Mutating a minibinder against the SUF system Fe-S cluster assembly protein

The target is the SUF system Fe-S cluster assembly protein from Alphaproteobacteria.

Target sequence: MNNIDTKIIKNDEINTNKLSISNDDLVNALKTVFDPEIPVDIYELGLIYNIDIIKNNIVEIKMTLTAPGCPVAEEMPGWVESAIKKVHGVEKVNVEMVFDPPWDMSLMSEEARLTLNMY

Starting binder sequence: SIVREFQEFFFEIMEMIDEAKSKEELEEILKYYEEEKKRWLERLRKEGVSGPAEKQVKKNFENIEKEIMKRLNQ

Computed backbone of the complex, before any changes:
Amino acid sequence: MNNIDTKIIKNDEINTNKLSISNDDLVNALKTVFDPEIPVDIYELGLIYNIDIIKNNIVEIKMTLTAPGCPVAEEMPGWVESAIKKVHGVEKVNVEMVFDPPWDMSLMSEEARLTLNMY
Amino acid sequence: SIVREFQEFFFEIMEMIDEAKSKEELEEILKYYEEEKKRWLERLRKEGVSGPAEKQVKKNFENIEKEIMKRLNQ
């Protein structure tokens, strides 16, 4: 499936006057957000489908939820925005909730499975 | 759930740190945080929170503390 670390982050900025945004810093910020229903961070759960770093250091996130009726659907995008906007160099964050493809447990990383004792 | 409430607290405190305008404000935030951390730890214990949820909460305590100290050194 998609490589979460290196293939989901696209940086097409051509701007020598802007701070460089670290891919590792974006990932670490996302790891501070965890799903209260499945208490693992949203990055290891596979909820992040795409991260684009575009012009003027705008970060665009496409992400999903573990289920369409998830109780935290209202809060999660705000938490992601708050986490990403604190990353050095980020000027603006846009979070788009998407539901295609639907999430399922096969998208979880091996790390997430081990954390949940699903080995 | 306690985990949802903690996530709200985490982002609230991180916003307070980000908005602080002086070392005095950061020190006030640190005092507030230290009291809240004690209450959260007791609540986690009373409710029997362990395993993955406890691990994530403790990791985020570390993240708060790192950010406060980083800001105090600026």
């Amino acid at each position: 499936m998609n490589n979460i670390d290196t293939k989901i982050i696209k940086n097409d900025e051509i701007n020598t006057n802007k701070l460089s945004i670290s891919n590792d810093d974006l990932v670490n910020a996302l790891k501070t957000v965890f799903d209260p229903e499945i208490p693992v961070d949203i990055y290891e759960l596979g909820l992040i489908y795409n991260i684009d770093i575009i012009k003027n250091n705008i970060v665009e996130i496409k992400m999903t939820l573990t289920a369409p009726g998830c109780p935290v659907a209202e809060e999660m995008p705000g938490w992601v925005e708050s986490a990403i906007k604190k990353v050095h160099g980020v000027e603006k964050v846009n979070v788009e909730m998407v539901f295609d493809p639907p999430w399922d447990m096969s998208l979880m990383s091996e790390e997430a499975r081990l954390t949940l004792n699903m080995y | 759930s306690i985990v949802r409430e903690f996530q709200e607290f985490f982002f609230e405190i991180m916003e307070m740190i980000d908005e602080a305008k002086s070392k005095e404000e950061l020190e006030e935030i640190l005092k507030y945080y230290e009291e809240e951390k004690k209450r959260w730890l007791e609540r986690l214990r009373k409710e029997g929170v362990s395993g993955p949820a406890e691990k994530q909460v403790k990791k985020n305590f570390e993240n708060i503390e790192k950010e406060i100290m980083k800001r105090l050194n600026q």

Every structure here is predicted, and every binding outcome is inferred from those predictions rather than measured.

1. The Gln7→Asn change seems to hurt predicted binding badly. In the parent, Gln7 on the binder's first helix lies against target Phe34 and Trp79. Asn7 keeps Trp79 and hydrogen bonds to the Phe34 backbone, but loses the packing against Phe34. Being one methylene shorter, it probably cannot span both aromatic residues.

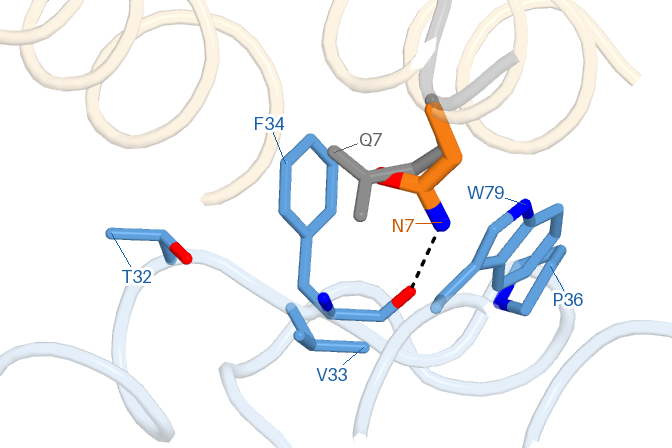
Gln7→Asn near target Phe34 and Trp79, with the old side chain gray, the new one orange and target residues blue. Dashes in these pictures mark polar contacts in a single prediction; only those that persist from model to model count as bonds in the text.

2. The Gln7→Ala substitution sharply reduces predicted affinity for the target. The mutant cannot be placed reliably, so its contacts are unknown. A lone methyl group presumably leaves the space beside target Phe34 and Trp79 unfilled.

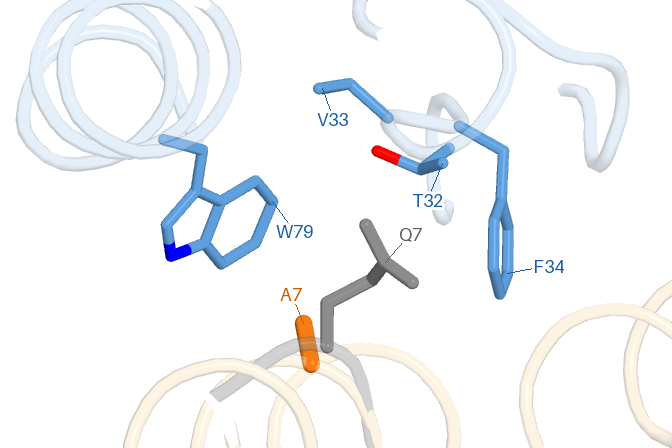
Gln7→Ala laid onto the parent's pose, near target Phe34 and Trp79.

3. For Glu8→Ala, the computed binding call is about unchanged relative to the parent. Binder Glu8, on helix 1, sits near the likewise negative target Glu75, whereas Ala8 only grazes target Trp79. Removing the like charge is apparently not enough to help, and the mutation is not kept.

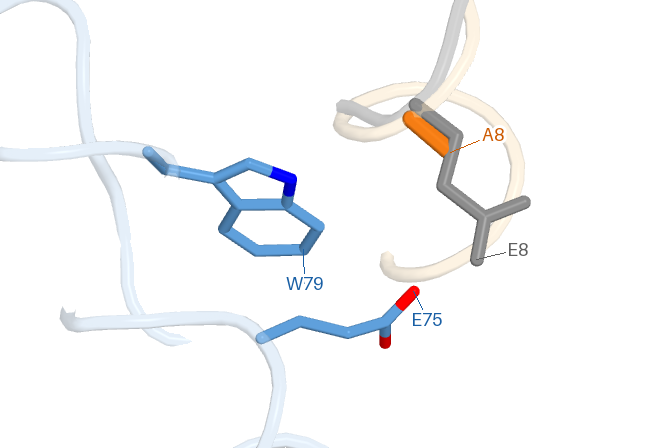
Glu8→Ala beside target Glu75 and Trp79.

4. The Phe6→Trp change appears very damaging in the model. Either ring at this helix 1 position rests against target Phe34. Elsewhere, binder Gln7 gains a hydrogen bond to the Phe34 backbone, and binder Glu15 loses its salt bridge to target Lys86. The larger indole may shift the helix, though the contacts do not clearly explain so large a loss.

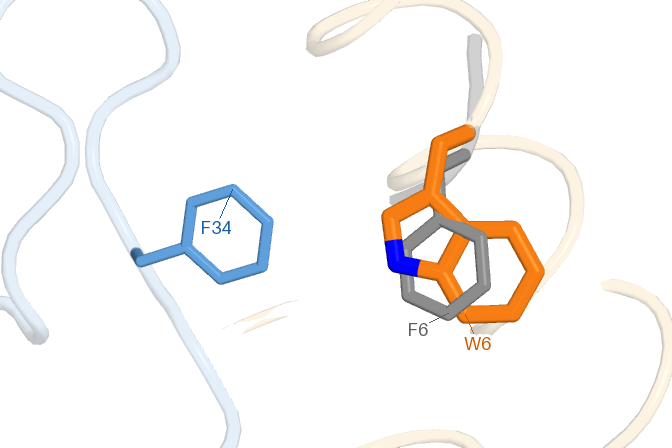
Phe6→Trp beside target Phe34.

5. The Phe11→Arg substitution greatly lowers expected affinity. Binder Phe11, on helix 1, nestles among target Val33, Trp79, Ser82 and Ala83, while the mutant has no dependable binding geometry. This largely nonpolar patch likely offers a charged guanidinium little in return for the water it must shed.

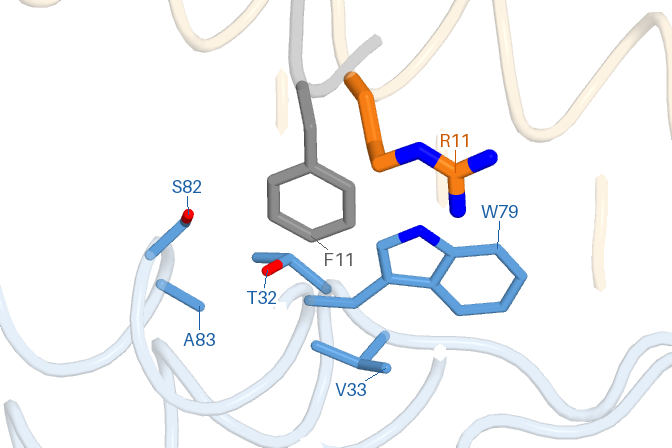
Phe11→Arg among target Val33, Trp79, Ser82 and Ala83.

6. With Gln7→Arg, predicted binding is much weaker than the parent's. The model settles on no trustworthy complex, so new contacts cannot be assigned. Arginine is plausibly too long and too highly charged for glutamine's place against target Phe34 and Trp79.

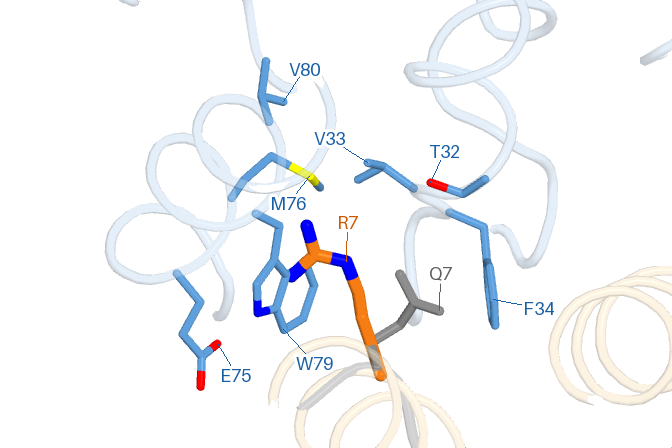
Gln7→Arg laid onto the parent's pose, near target Phe34, Glu75 and Trp79.

7. The Phe11→Tyr change seems to cost a great deal of predicted binding. Adding just a hydroxyl leaves the binder's placement uncertain. Together with the arginine result, this suggests that the site around target Val33, Trp79 and Ala83 accepts neither extra length nor a polar tip.

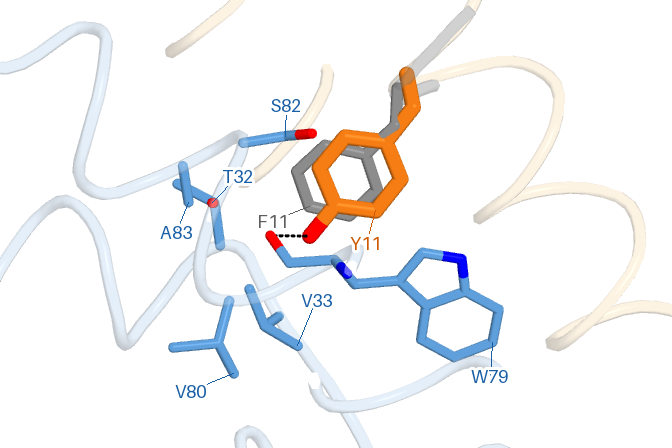
Phe11→Tyr among target Val33, Trp79, Val80 and Ala83.

8. The Arg4→Tyr substitution is roughly neutral for predicted affinity. Binder Arg4, on helix 1, touches target Pro36 and forms a salt bridge with target Glu75. Tyr4 gives up the bridge but spreads across target Pro36, Val72, Glu75 and Trp79. Broader packing may offset the lost charge pair, and the parent keeps arginine.

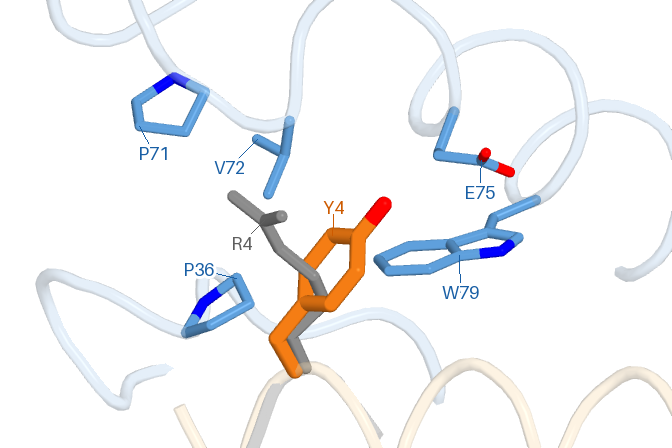
Arg4→Tyr near target Pro36, Val72, Glu75 and Trp79.

9. For Gln7→Met, the modelled binding call is weakened relative to the parent. Met7 still contacts target Phe34 and Trp79. Binder Arg4 trades target Pro36 for Trp79, and binder Pro52 picks up target Pro39. The loss is milder than with asparagine, alanine or arginine, suggesting that a glutamine-like length supplies part of the fit and the amide adds something more.

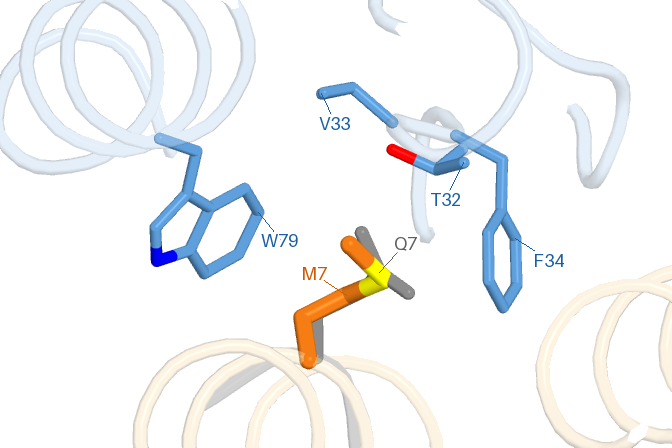
Gln7→Met beside target Phe34 and Trp79.

10. The Glu8→Asn change seems to help predicted binding. Where binder Glu8 brought a negative charge close to target Glu75, Asn8 hydrogen bonds to both Glu75 and target Trp79, and also lies against Trp79. Since alanine removes the charge without benefit, the gain probably comes from these added interactions. This mutant becomes the parent.

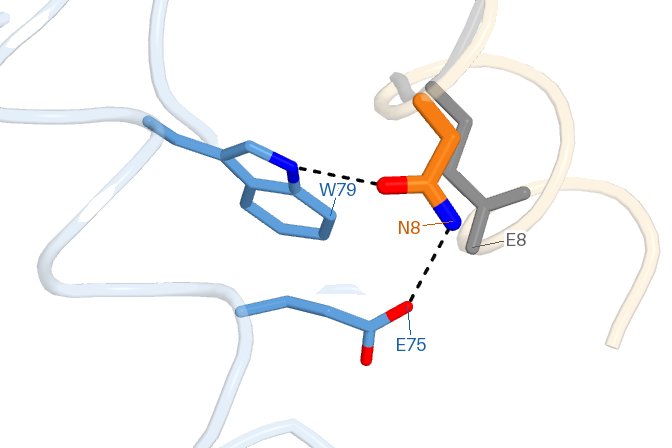
Glu8→Asn beside target Glu75 and Trp79.

11. The Ser50→Glu substitution leaves computed affinity about where it was. Position 50 lies in a binder loop, and neither side chain makes lasting contact with the target, which likely explains the indifference. Ser50 stays.

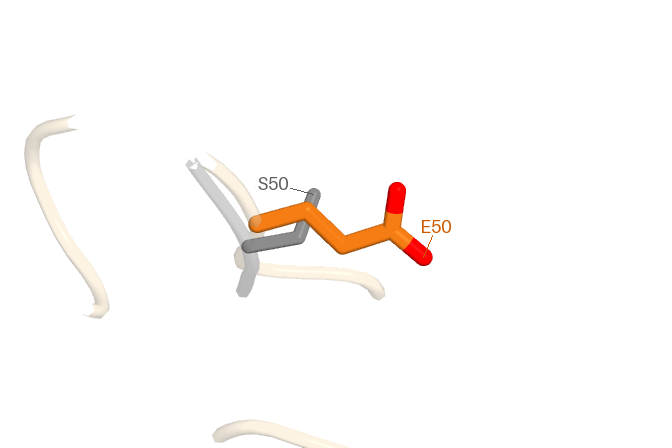
Ser50→Glu, with no target residue near enough to be drawn.

12. With Ala53→Ile, predicted binding falls below the parent's. Both residues, on binder helix 3, meet target Pro39. Over on helix 1, however, Arg4 loses target Pro36, and Asn8 loses its hydrogen bond to target Glu75 and its packing against target Trp79. The bulkier, branched side chain may tilt the binder enough to loosen these contacts.

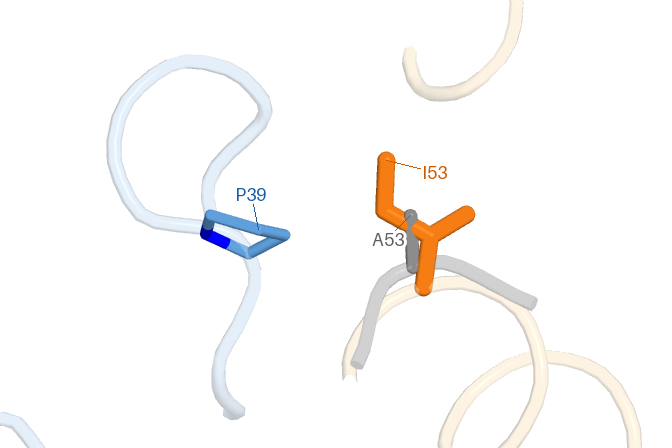
Ala53→Ile beside target Pro39.

13. The Gln56→Tyr change looks severely harmful in the prediction. Tyr56, on binder helix 3, retains glutamine's contact with target Phe34 and adds a hydrogen bond to the target Thr32 backbone. Binder Gln7 switches its backbone partner from Thr32 to Phe34 and gains contact with target Val33, while binder Phe6 and Ala53 lose target Phe34 and Pro39, respectively. The ring appears to crowd its neighbours at a cost that its hydrogen bond does not repay.

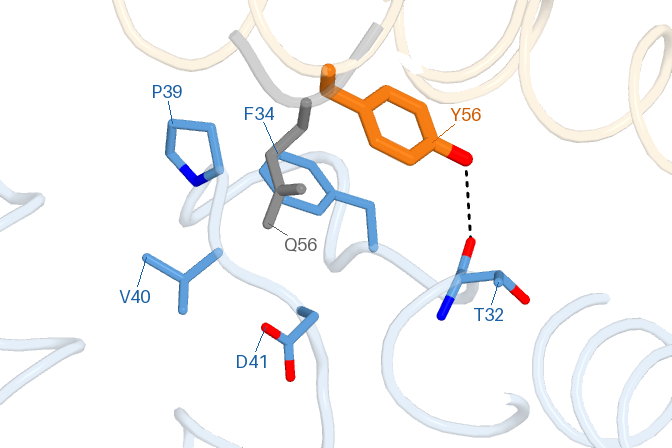
Gln56→Tyr near target Thr32, Phe34, Pro39 and Asp41.

14. The Phe10→Ala substitution strongly reduces predicted affinity. Binder Phe10, on helix 1, leans on target Thr32, whereas Ala10 has no persistent target contact. Binder Phe6 also loses target Phe34, binder Phe11 loses target Ala83, and the hydrogen bond from binder Gln7 moves from the target backbone at Thr32 to Phe34. The ring probably braces the surrounding interface as well as covering Thr32.

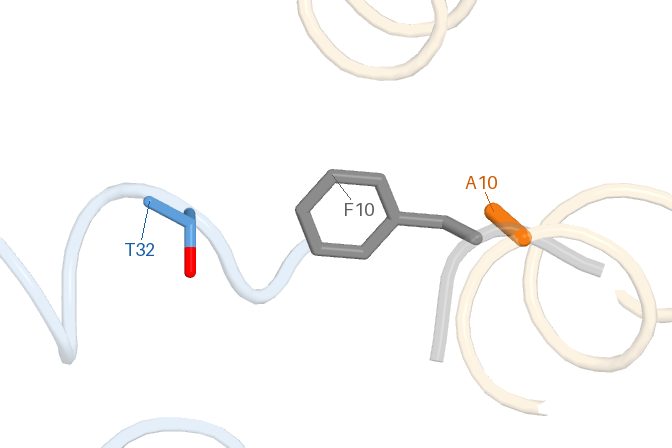
Phe10→Ala beside target Thr32.

15. For Val3→Leu, the predicted binding call is improved relative to the parent. Both side chains, early in binder helix 1, sit against target Phe34 and Pro36. Binder Gln56 gains hydrogen bonds to the backbone of target Lys31 and Asp41, and binder Gln7 again switches from target Thr32 to Phe34. That switch also occurs in losing mutants, so it is unlikely to explain the gain alone. Leucine's longer reach and greater helix preference may seat the binder better. Leu3 is carried forward with Asn8.

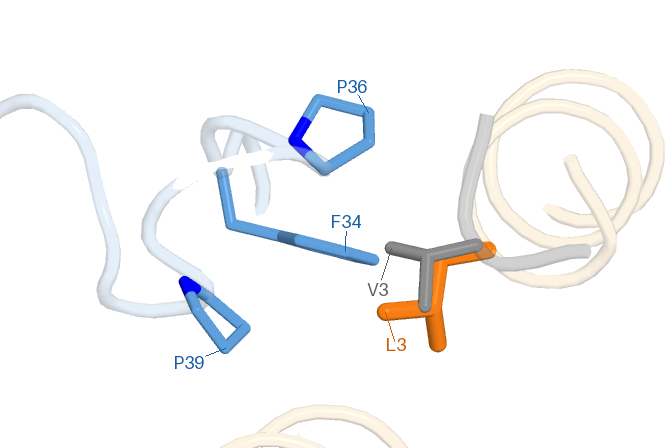
Val3→Leu near target Phe34, Pro36 and Pro39.

16. The Glu15→Asp change appears to benefit modelled binding. Although binder Glu15, on helix 1, formed salt bridges in the starting design, in the current parent it only brushes target Lys85. Asp15 makes a salt bridge with target Lys86, and binder Asp18 comes into contact with the same lysine. The shorter side chain plausibly holds its charge in a better place. Asp15 joins the parent.

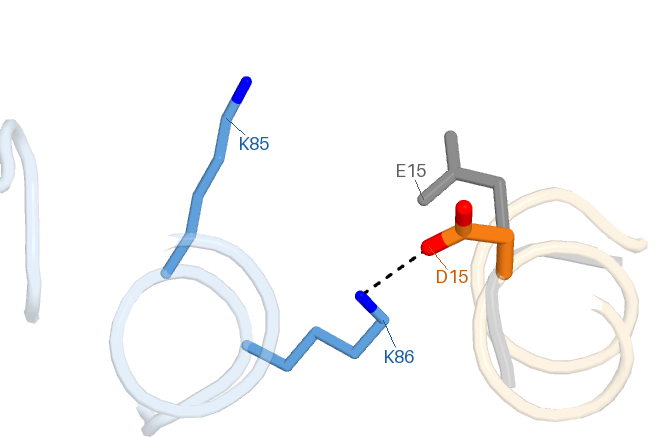
Glu15→Asp beside target Lys85 and Lys86.

17. The Lys59→Arg substitution is essentially neutral with respect to expected affinity. Either residue on binder helix 3 forms a salt bridge with target Asp41, so the shape of the positive group seems to matter little. Lys59 stays.

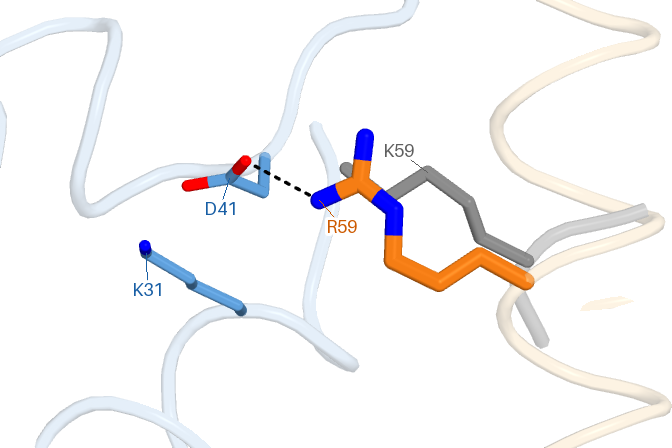
Lys59→Arg near target Lys31 and Asp41.

The best design overall is mutant 16, which carries Val3→Leu/Glu8→Asn/Glu15→Asp. It is predicted to bind far better than the starting design, and its interface is modelled with confidence.

Final binder sequence: SILREFQNFFFEIMDMIDEAKSKEELEEILKYYEEEKKRWLERLRKEGVSGPAEKQVKKNFENIEKEIMKRLNQ

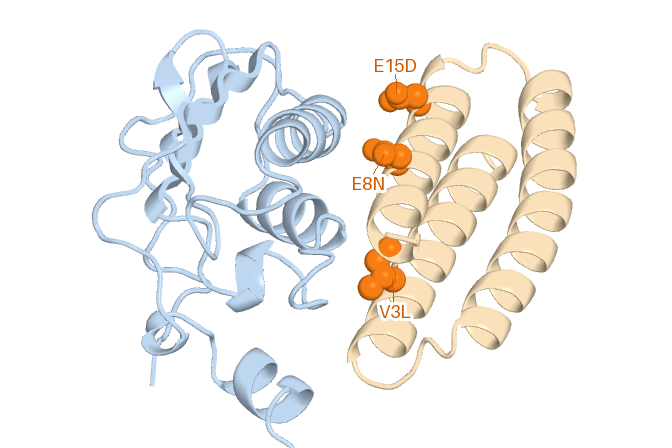
The final complex, with the target pale blue, the binder pale orange and the Val3→Leu/Glu8→Asn/Glu15→Asp side chains as orange spheres.

The predictions favor a binder whose first helix fits closely over target Phe34 and Trp79. Binder position 7 contacts both and prefers glutamine to every replacement tried. Position 11 calls for phenylalanine in the patch formed by target Val33, Trp79, Ser82 and Ala83. Phenylalanines at binder positions 6 and 10 cover target Phe34 and Thr32, respectively, and leucine at position 3 suits target Phe34 and Pro36.

Around this core, the models favor polar side chains that reach a definite partner: asparagine at binder position 8 for target Glu75 and Trp79, aspartate at 15 for target Lys86, and glutamine at 56 for the target backbone at Lys31 and Asp41. There is more latitude at binder position 4, which takes arginine or tyrosine, at 59, where lysine or arginine pairs with target Asp41, and at loop position 50.

The predictions argue against a charged or hydroxyl tip at binder position 11, against removing the ring at 10, and against added bulk at 6, 53 or 56. A larger residue at those last three sites can keep its own contact while others are lost, so a mutation is best judged across the whole interface.